Engineer: This site mixes exposed hydrophobic side chains with many acidic ones, so a binder has to cover greasy surface without stranding charges away from water or a partner. The target is a lipocalin-like domain-containing protein from unclassified Flavobacteriales, and the binder is a nanobody.

Target sequence: MKKLLYLFLAVSFIFTACKKEQGCTDAIATNYNADAEEDDGSCAFSITGGSWITQSIEQSGNMTVSMMGIPIIDSVINYTETNADSLDPYKLTFEDDNTYTEHDQLNTEVESGTWSISGDVLTVNTPDTTLSLTLNTLNKDNLSMTINIIESGTEDGITFDINIDQKVNANRQW

Starting nanobody: QVQLVESGGGLVQAEGSLRLSCLVSGDTFFFSKFGWYRQAPGKQREFVARISYKGTTVYADSVRGRFTISKDNSKKTLYLQMGSLQPEDTAVYYCRLSFFGGYWGQGTQVTVSS

This is the structural model for those sequences.
Amino acid sequence: MKKLLYLFLAVSFIFTACKKEQGCTDAIATNYNADAEEDDGSCAFSITGGSWITQSIEQSGNMTVSMMGIPIIDSVINYTETNADSLDPYKLTFEDDNTYTEHDQLNTEVESGTWSISGDVLTVNTPDTTLSLTLNTLNKDNLSMTINIIESGTEDGITFDINIDQKVNANRQW
Amino acid sequence: QVQLVESGGGLVQAEGSLRLSCLVSGDTFFFSKFGWYRQAPGKQREFVARISYKGTTVYADSVRGRFTISKDNSKKTLYLQMGSLQPEDTAVYYCRLSFFGGYWGQGTQVTVSS
């Protein structure tokens, strides 16, 4: 009787010790669970909070420029910019009121507008354009986003065609 | 290797006009967004005007209606036509190129006397 009771209590304590509440333990995550005892890797983070400092910009694709139908540029692009002085965009700030700003390396505001996210698509509206970017990574410290830039046109006898994938990789600065 | 060279600054009387130029080296001119910025003594550098590679323009409120940004693709040159100049327009004016990176010229001084 006493030996069976000790075995039952020991088994009960083992099962109780193995059942820790799982969830997001990071208080700055959007899905923070204050009751979670173990992090289960589910933490999600807003694009807002701090600023994003670009670390690299990957560019690949094609561009052509023609004058009166004669090609003057016909280039395959495969280039990654990592020089901090040349990065553009450089510092990106997204606010909870859906405003957006960019600052350059001298902290000059070089762009402003509004933003929204639907699924994995970030939409940025500026005075001169609307951009749709695919969010590849958005976590506590890392943002990666891709835009396909497809443009063509003719101005002053110059015809241009571009089809460029641009991937921005940035780190959060709180 | 992109180089931006501003010119056309100088001393002008109030209500006068001035045209700034920015000569751009390299093949990136045709794909680039261009802007003019200015820095007055003791102030931060501020936006003046920009033009997209498609020709869409945006102006700071303080210069709208007085300044005109334009470009000449055949000359690889960016322009800022400044009219109705006032003493508060006194600054060093910088051209900026952006698309495959952000690049600045060295600046040109504009001084507007009363």

Analyst: The structures and binding effects discussed here are all computed, not measured. Numbering runs sequentially along each chain and follows no antibody scheme. Each trial is compared with the parent, meaning the best design up to that point.

Engineer: What does F100→T do in the binder's CDR3?

Analyst: It is predicted to be tolerated, with no real change, so the parent stays. The phenylalanine rests against target Q59, M63 and I164, whereas the small threonine only grazes Q59. Either the ring's packing adds little, or new packing of binder W104 against target D104 compensates.

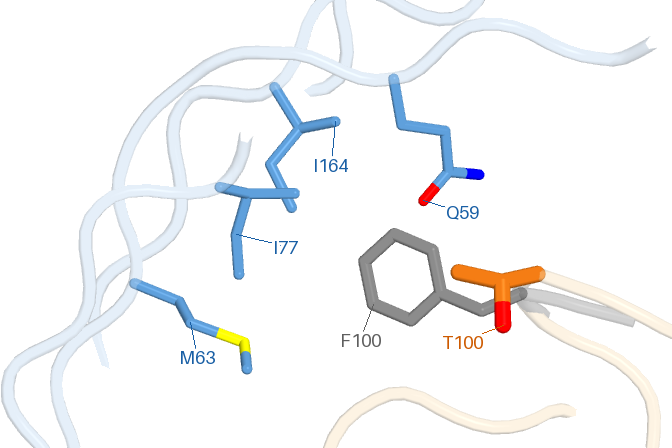
F100→T beside target Q59, M63, I77 and I164, with the old side chain in gray, the new one in orange and target residues in blue. Only one of the repeated predictions is pictured each time, with dashes for its possible hydrogen bonds; a bond that most other predictions lack is treated as absent in the text.

Engineer: And S98→L, in the same loop?

Analyst: Computed binding goes down. The serine hydrogen-bonds to target D88, which the bulkier leucine side chain cannot do. The variant has no reliable predicted placement, so a poor fit beside that carboxylate is only an inference.

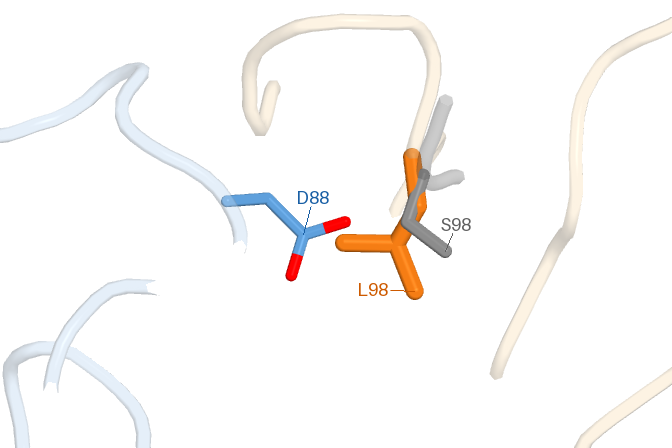
S98→L shown with target D88.

Engineer: What about a positive charge in CDR3, with F100→K?

Analyst: That is a predicted loss. Lysine gives up the ring's packing and only brushes target Q59 and S86. Threonine sheds that packing harmlessly, so the cost may come from placing a charge near hydrophobic surface without a salt bridge.

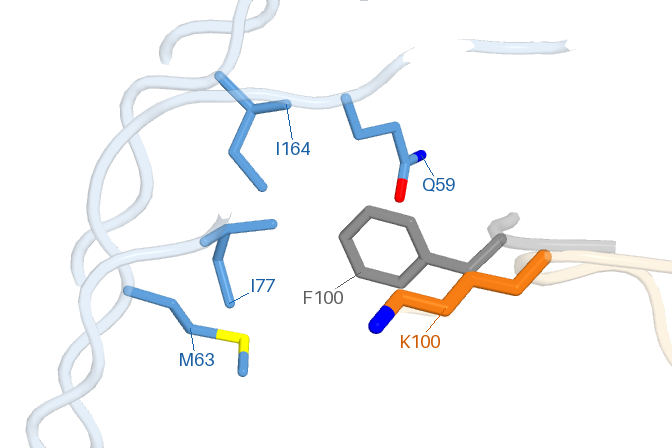
F100→K shown with target Q59, M63, I77 and I164.

Engineer: In CDR2, how does Y53→S fare?

Analyst: Computed binding goes up, and this design becomes the parent. Serine keeps the tyrosine's hydrogen bond to target E151 but drops its packing against E151 and F160. Binder K54 also loses its salt bridge to E151. Lost contacts do not explain a gain, though a compact hydroxyl group may reach the acid with less crowding.

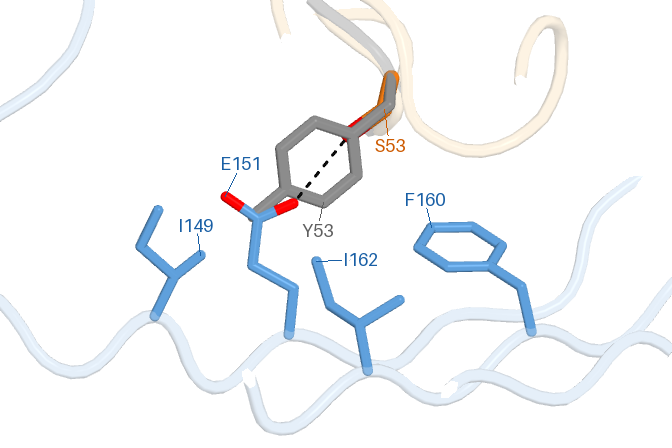
Y53→S shown with target I149, E151, F160 and I162.

Engineer: With S53 carried forward, what comes of F100→Y?

Analyst: The edit is predicted to be damaging. In this parent, the phenylalanine lies against target Q59, M63 and I77. Tyrosine keeps Q59 but trades M63 and I77 for I164. Like lysine, it has a polar tip on a long side chain, which may suit this patch less than the short threonine does.

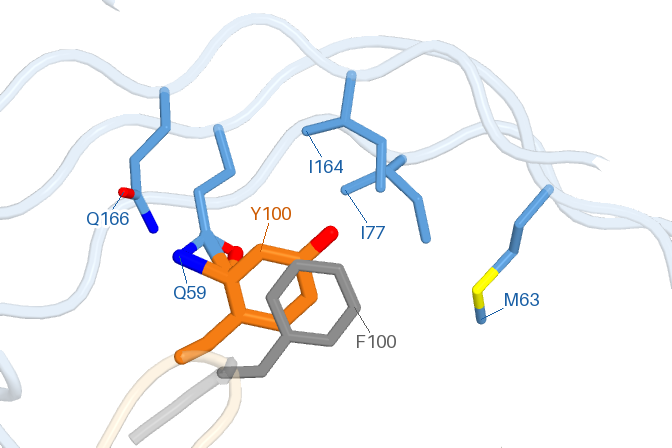
F100→Y shown with target Q59, M63, I77, I164 and Q166.

Engineer: What happens with R96→Q, at the start of CDR3?

Analyst: Computed binding goes down sharply. Arginine forms a salt bridge with target D88 and leans on target V110. Glutamine is shorter and neutral, so losing the charge pair is a plausible cause, although the variant's placement is too uncertain to show new contacts.

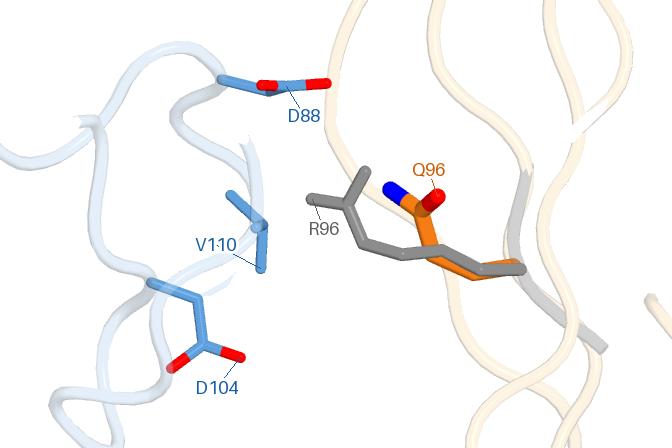
R96→Q shown with target D88, D104 and V110.

Engineer: Further along CDR3, what about G102→V?

Analyst: It brings a large predicted loss. The glycine's backbone hydrogen-bonds to the backbone of target S86, in a helical stretch. A branched side chain could obstruct that close approach or change the loop's shape, but no dependable model of the complex emerges to settle which.

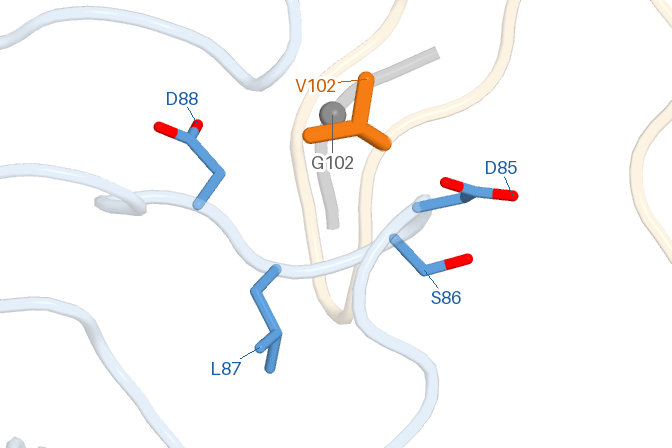
G102→V shown with target D85, S86, L87 and D88.

Engineer: And its neighbour, Y103→D?

Analyst: This is predicted to be severely damaging. Tyrosine sits against target S86, while aspartate finds no lasting contact. Polar contacts appear elsewhere, but binder K71 loses its salt bridge to target E155. The missing tyrosine packing may be responsible, and a negative charge is probably unwelcome near so acidic a surface.

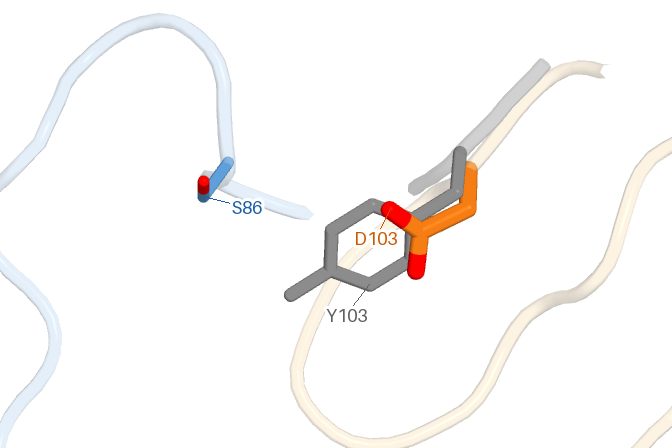
Y103→D shown with target S86.

Engineer: How does the hydrophobic edit R96→I turn out?

Analyst: Computed binding goes far down, and the variant cannot be placed with confidence. Isoleucine could in principle preserve packing against target V110, but not the salt bridge to D88. Together with glutamine, it suggests that this position needs arginine's charge, its reach, or both.

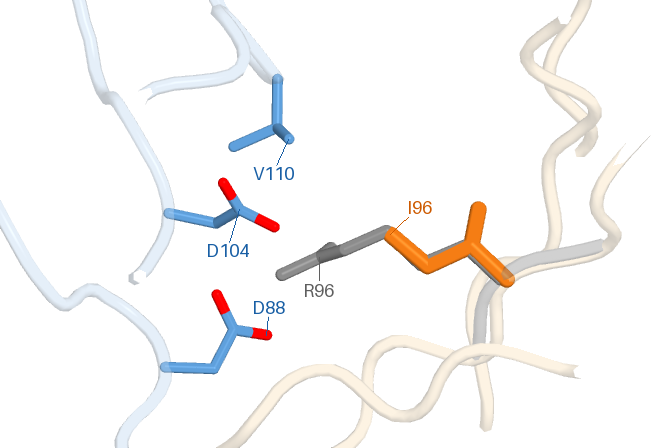
R96→I laid onto the earlier design's pose, with target D88, D104 and V110.

Engineer: Turning to CDR1, what does D27→Q do?

Analyst: The predicted loss is large. Aspartate rests against target I73, which glutamine hardly reaches, and binder W104 loses its hydrogen bond to target D104. These modest changes do not account for the size of the effect. Removing a negative charge is evidently no sure route to better predicted binding against an acidic target.

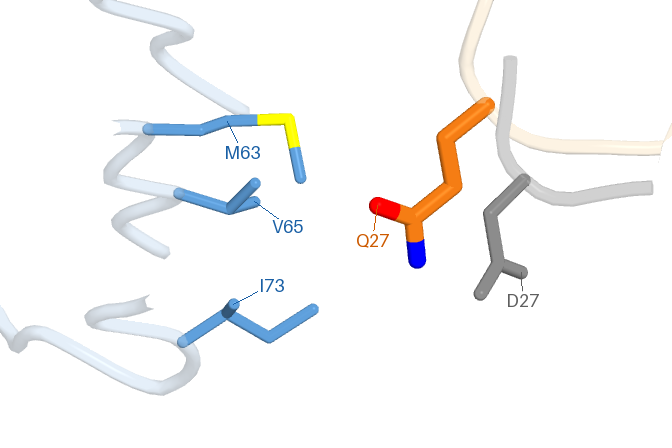
D27→Q shown with target M63, V65 and I73.

Engineer: And F30→L, also in CDR1?

Analyst: Computed binding goes down. Phenylalanine spans target V65, I73 and I158. Leucine keeps I158 and picks up F160 but leaves V65 and I73, while salt bridges rearrange elsewhere. Hydrophobicity alone seems insufficient, perhaps because it takes a broad ring to cover this patch.

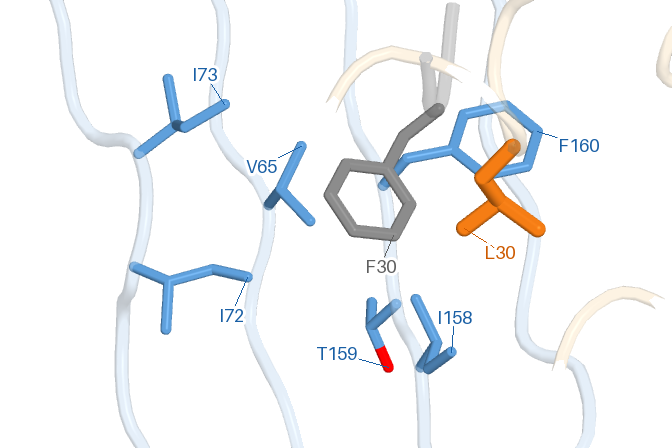
F30→L shown with target V65, I73, I158 and F160.

Engineer: What about F30→Y?

Analyst: It is predicted to be advantageous, and Y30 joins S53 in the parent. Tyrosine retains the packing against target V65, I73 and I158, and binder S53 now touches target F160. That fits a preference for an aromatic ring. The added hydroxyl shows no hydrogen bond to the target, so its advantage is not directly explained.

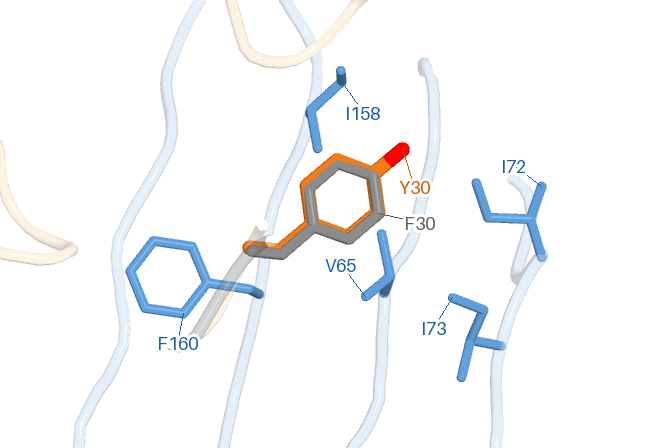
F30→Y shown with target V65, I72, I73, I158 and F160.

Engineer: On that parent, how does G101→K fare in CDR3?

Analyst: It gives a steep predicted loss. Glycine only skims target S86 and D88, and lysine makes fuller contact with S86. Elsewhere, however, binder Y30 leaves target V65, binder Y37 loses its hydrogen bond to the target V110 backbone, and binder R50 loses its salt bridge to target D128. Making room for the side chain may shift the wider interface.

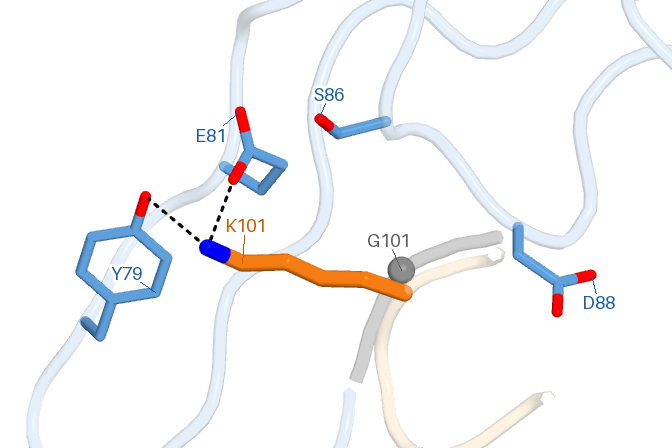
G101→K shown with target Y79, E81, S86 and D88.

Engineer: What follows from Y103→F?

Analyst: Computed binding goes down a long way, although only a hydroxyl is removed. Contact with target S86 becomes marginal, binder F99 loses its backbone hydrogen bond to target D88, and binder W104 comes off target T108. Taken with aspartate, this suggests that the whole tyrosine helps seat CDR3.

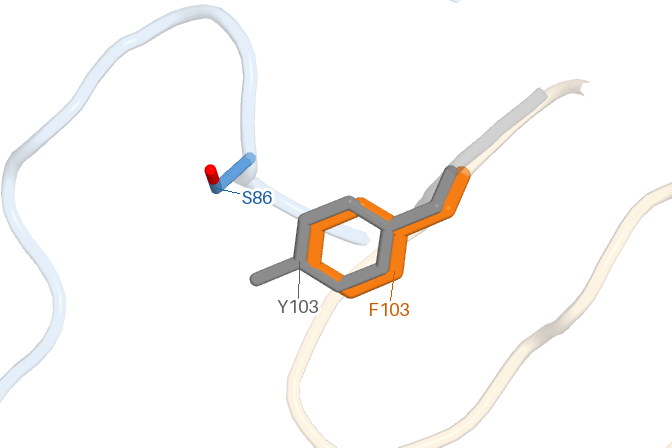
Y103→F shown with target S86.

Engineer: And a larger ring in CDR3, F99→W?

Analyst: Computed binding is about level, so the parent keeps F99. Both residues hydrogen-bond through their backbone to target D88 and touch I149. Tryptophan exchanges target I162 for L131 and adds a backbone hydrogen bond to Q166. Other contacts come and go, and the changes may simply cancel.

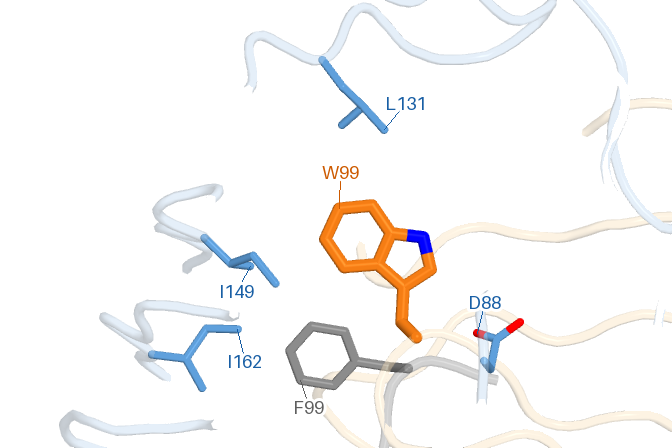
F99→W shown with target D88, L131, I149 and I162.

Engineer: What does T56→I do in CDR2?

Analyst: It is predicted to be tolerated, without a gain, and is not carried forward. Isoleucine presses against target D128 where threonine only grazes it, and binder R96 gains a salt bridge to target D104. A hydrocarbon offers a carboxylate little, which may be why the closer contact goes unrewarded.

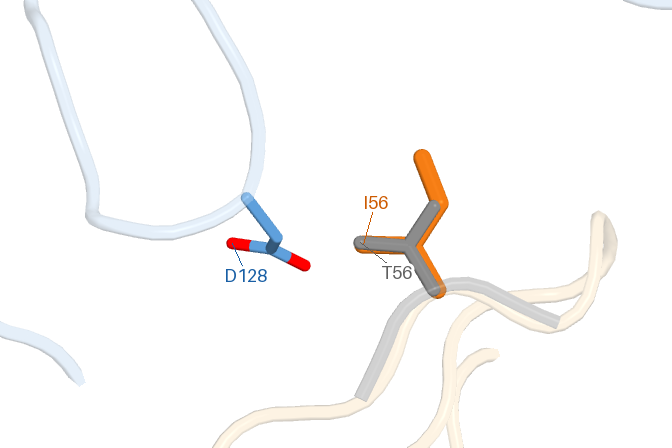
T56→I shown with target D128.

Engineer: Which design comes out best overall?

Analyst: The one carrying Y53→S + F30→Y. It shows a large predicted gain over the start, with moderate confidence in the modelled interface.

Final nanobody: QVQLVESGGGLVQAEGSLRLSCLVSGDTFYFSKFGWYRQAPGKQREFVARISSKGTTVYADSVRGRFTISKDNSKKTLYLQMGSLQPEDTAVYYCRLSFFGGYWGQGTQVTVSS

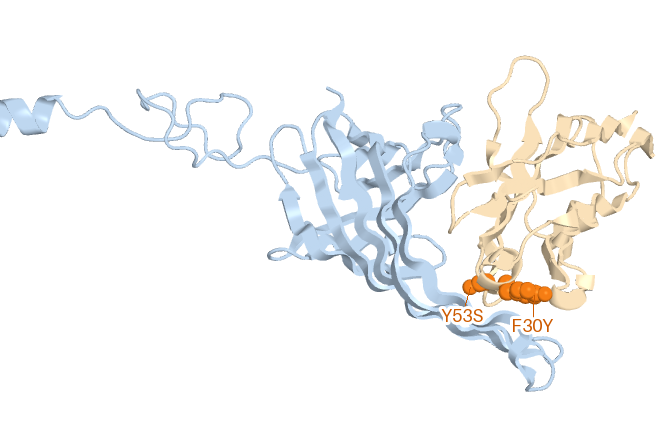
The whole final complex, with the target in pale blue, the binder in pale orange and the changed side chains, Y30 and S53, as orange spheres.

Engineer: So what does this target want from a binder?

Analyst: The predictions favor aromatic rings over the hydrophobic surface and positive charges paired with specific acids. In CDR1, binder Y30 covers target V65, I73 and I158, while binder F31 covers target M63, V65, F160 and I162. Binder R96 pairs with target D88, and neither neutral replacement stands in for it. Binder K33 and R50 meet target E111, and binder K71 meets target E155, though the evidence for these and for F31 is modelled contacts alone.

They also favor serine over tyrosine at binder position 53, beside target E151, and keeping binder D27. Near target S86, they favor glycines at binder positions 101 and 102, followed by tyrosine at 103. There is some freedom in the binder, with room for isoleucine at 56, tryptophan at 99 or threonine at 100. The changes to avoid are bulk at those glycines, leucine at 30 or 98, a long polar-tipped side chain at 100, and removal of the charge at 96 or the hydroxyl at 103.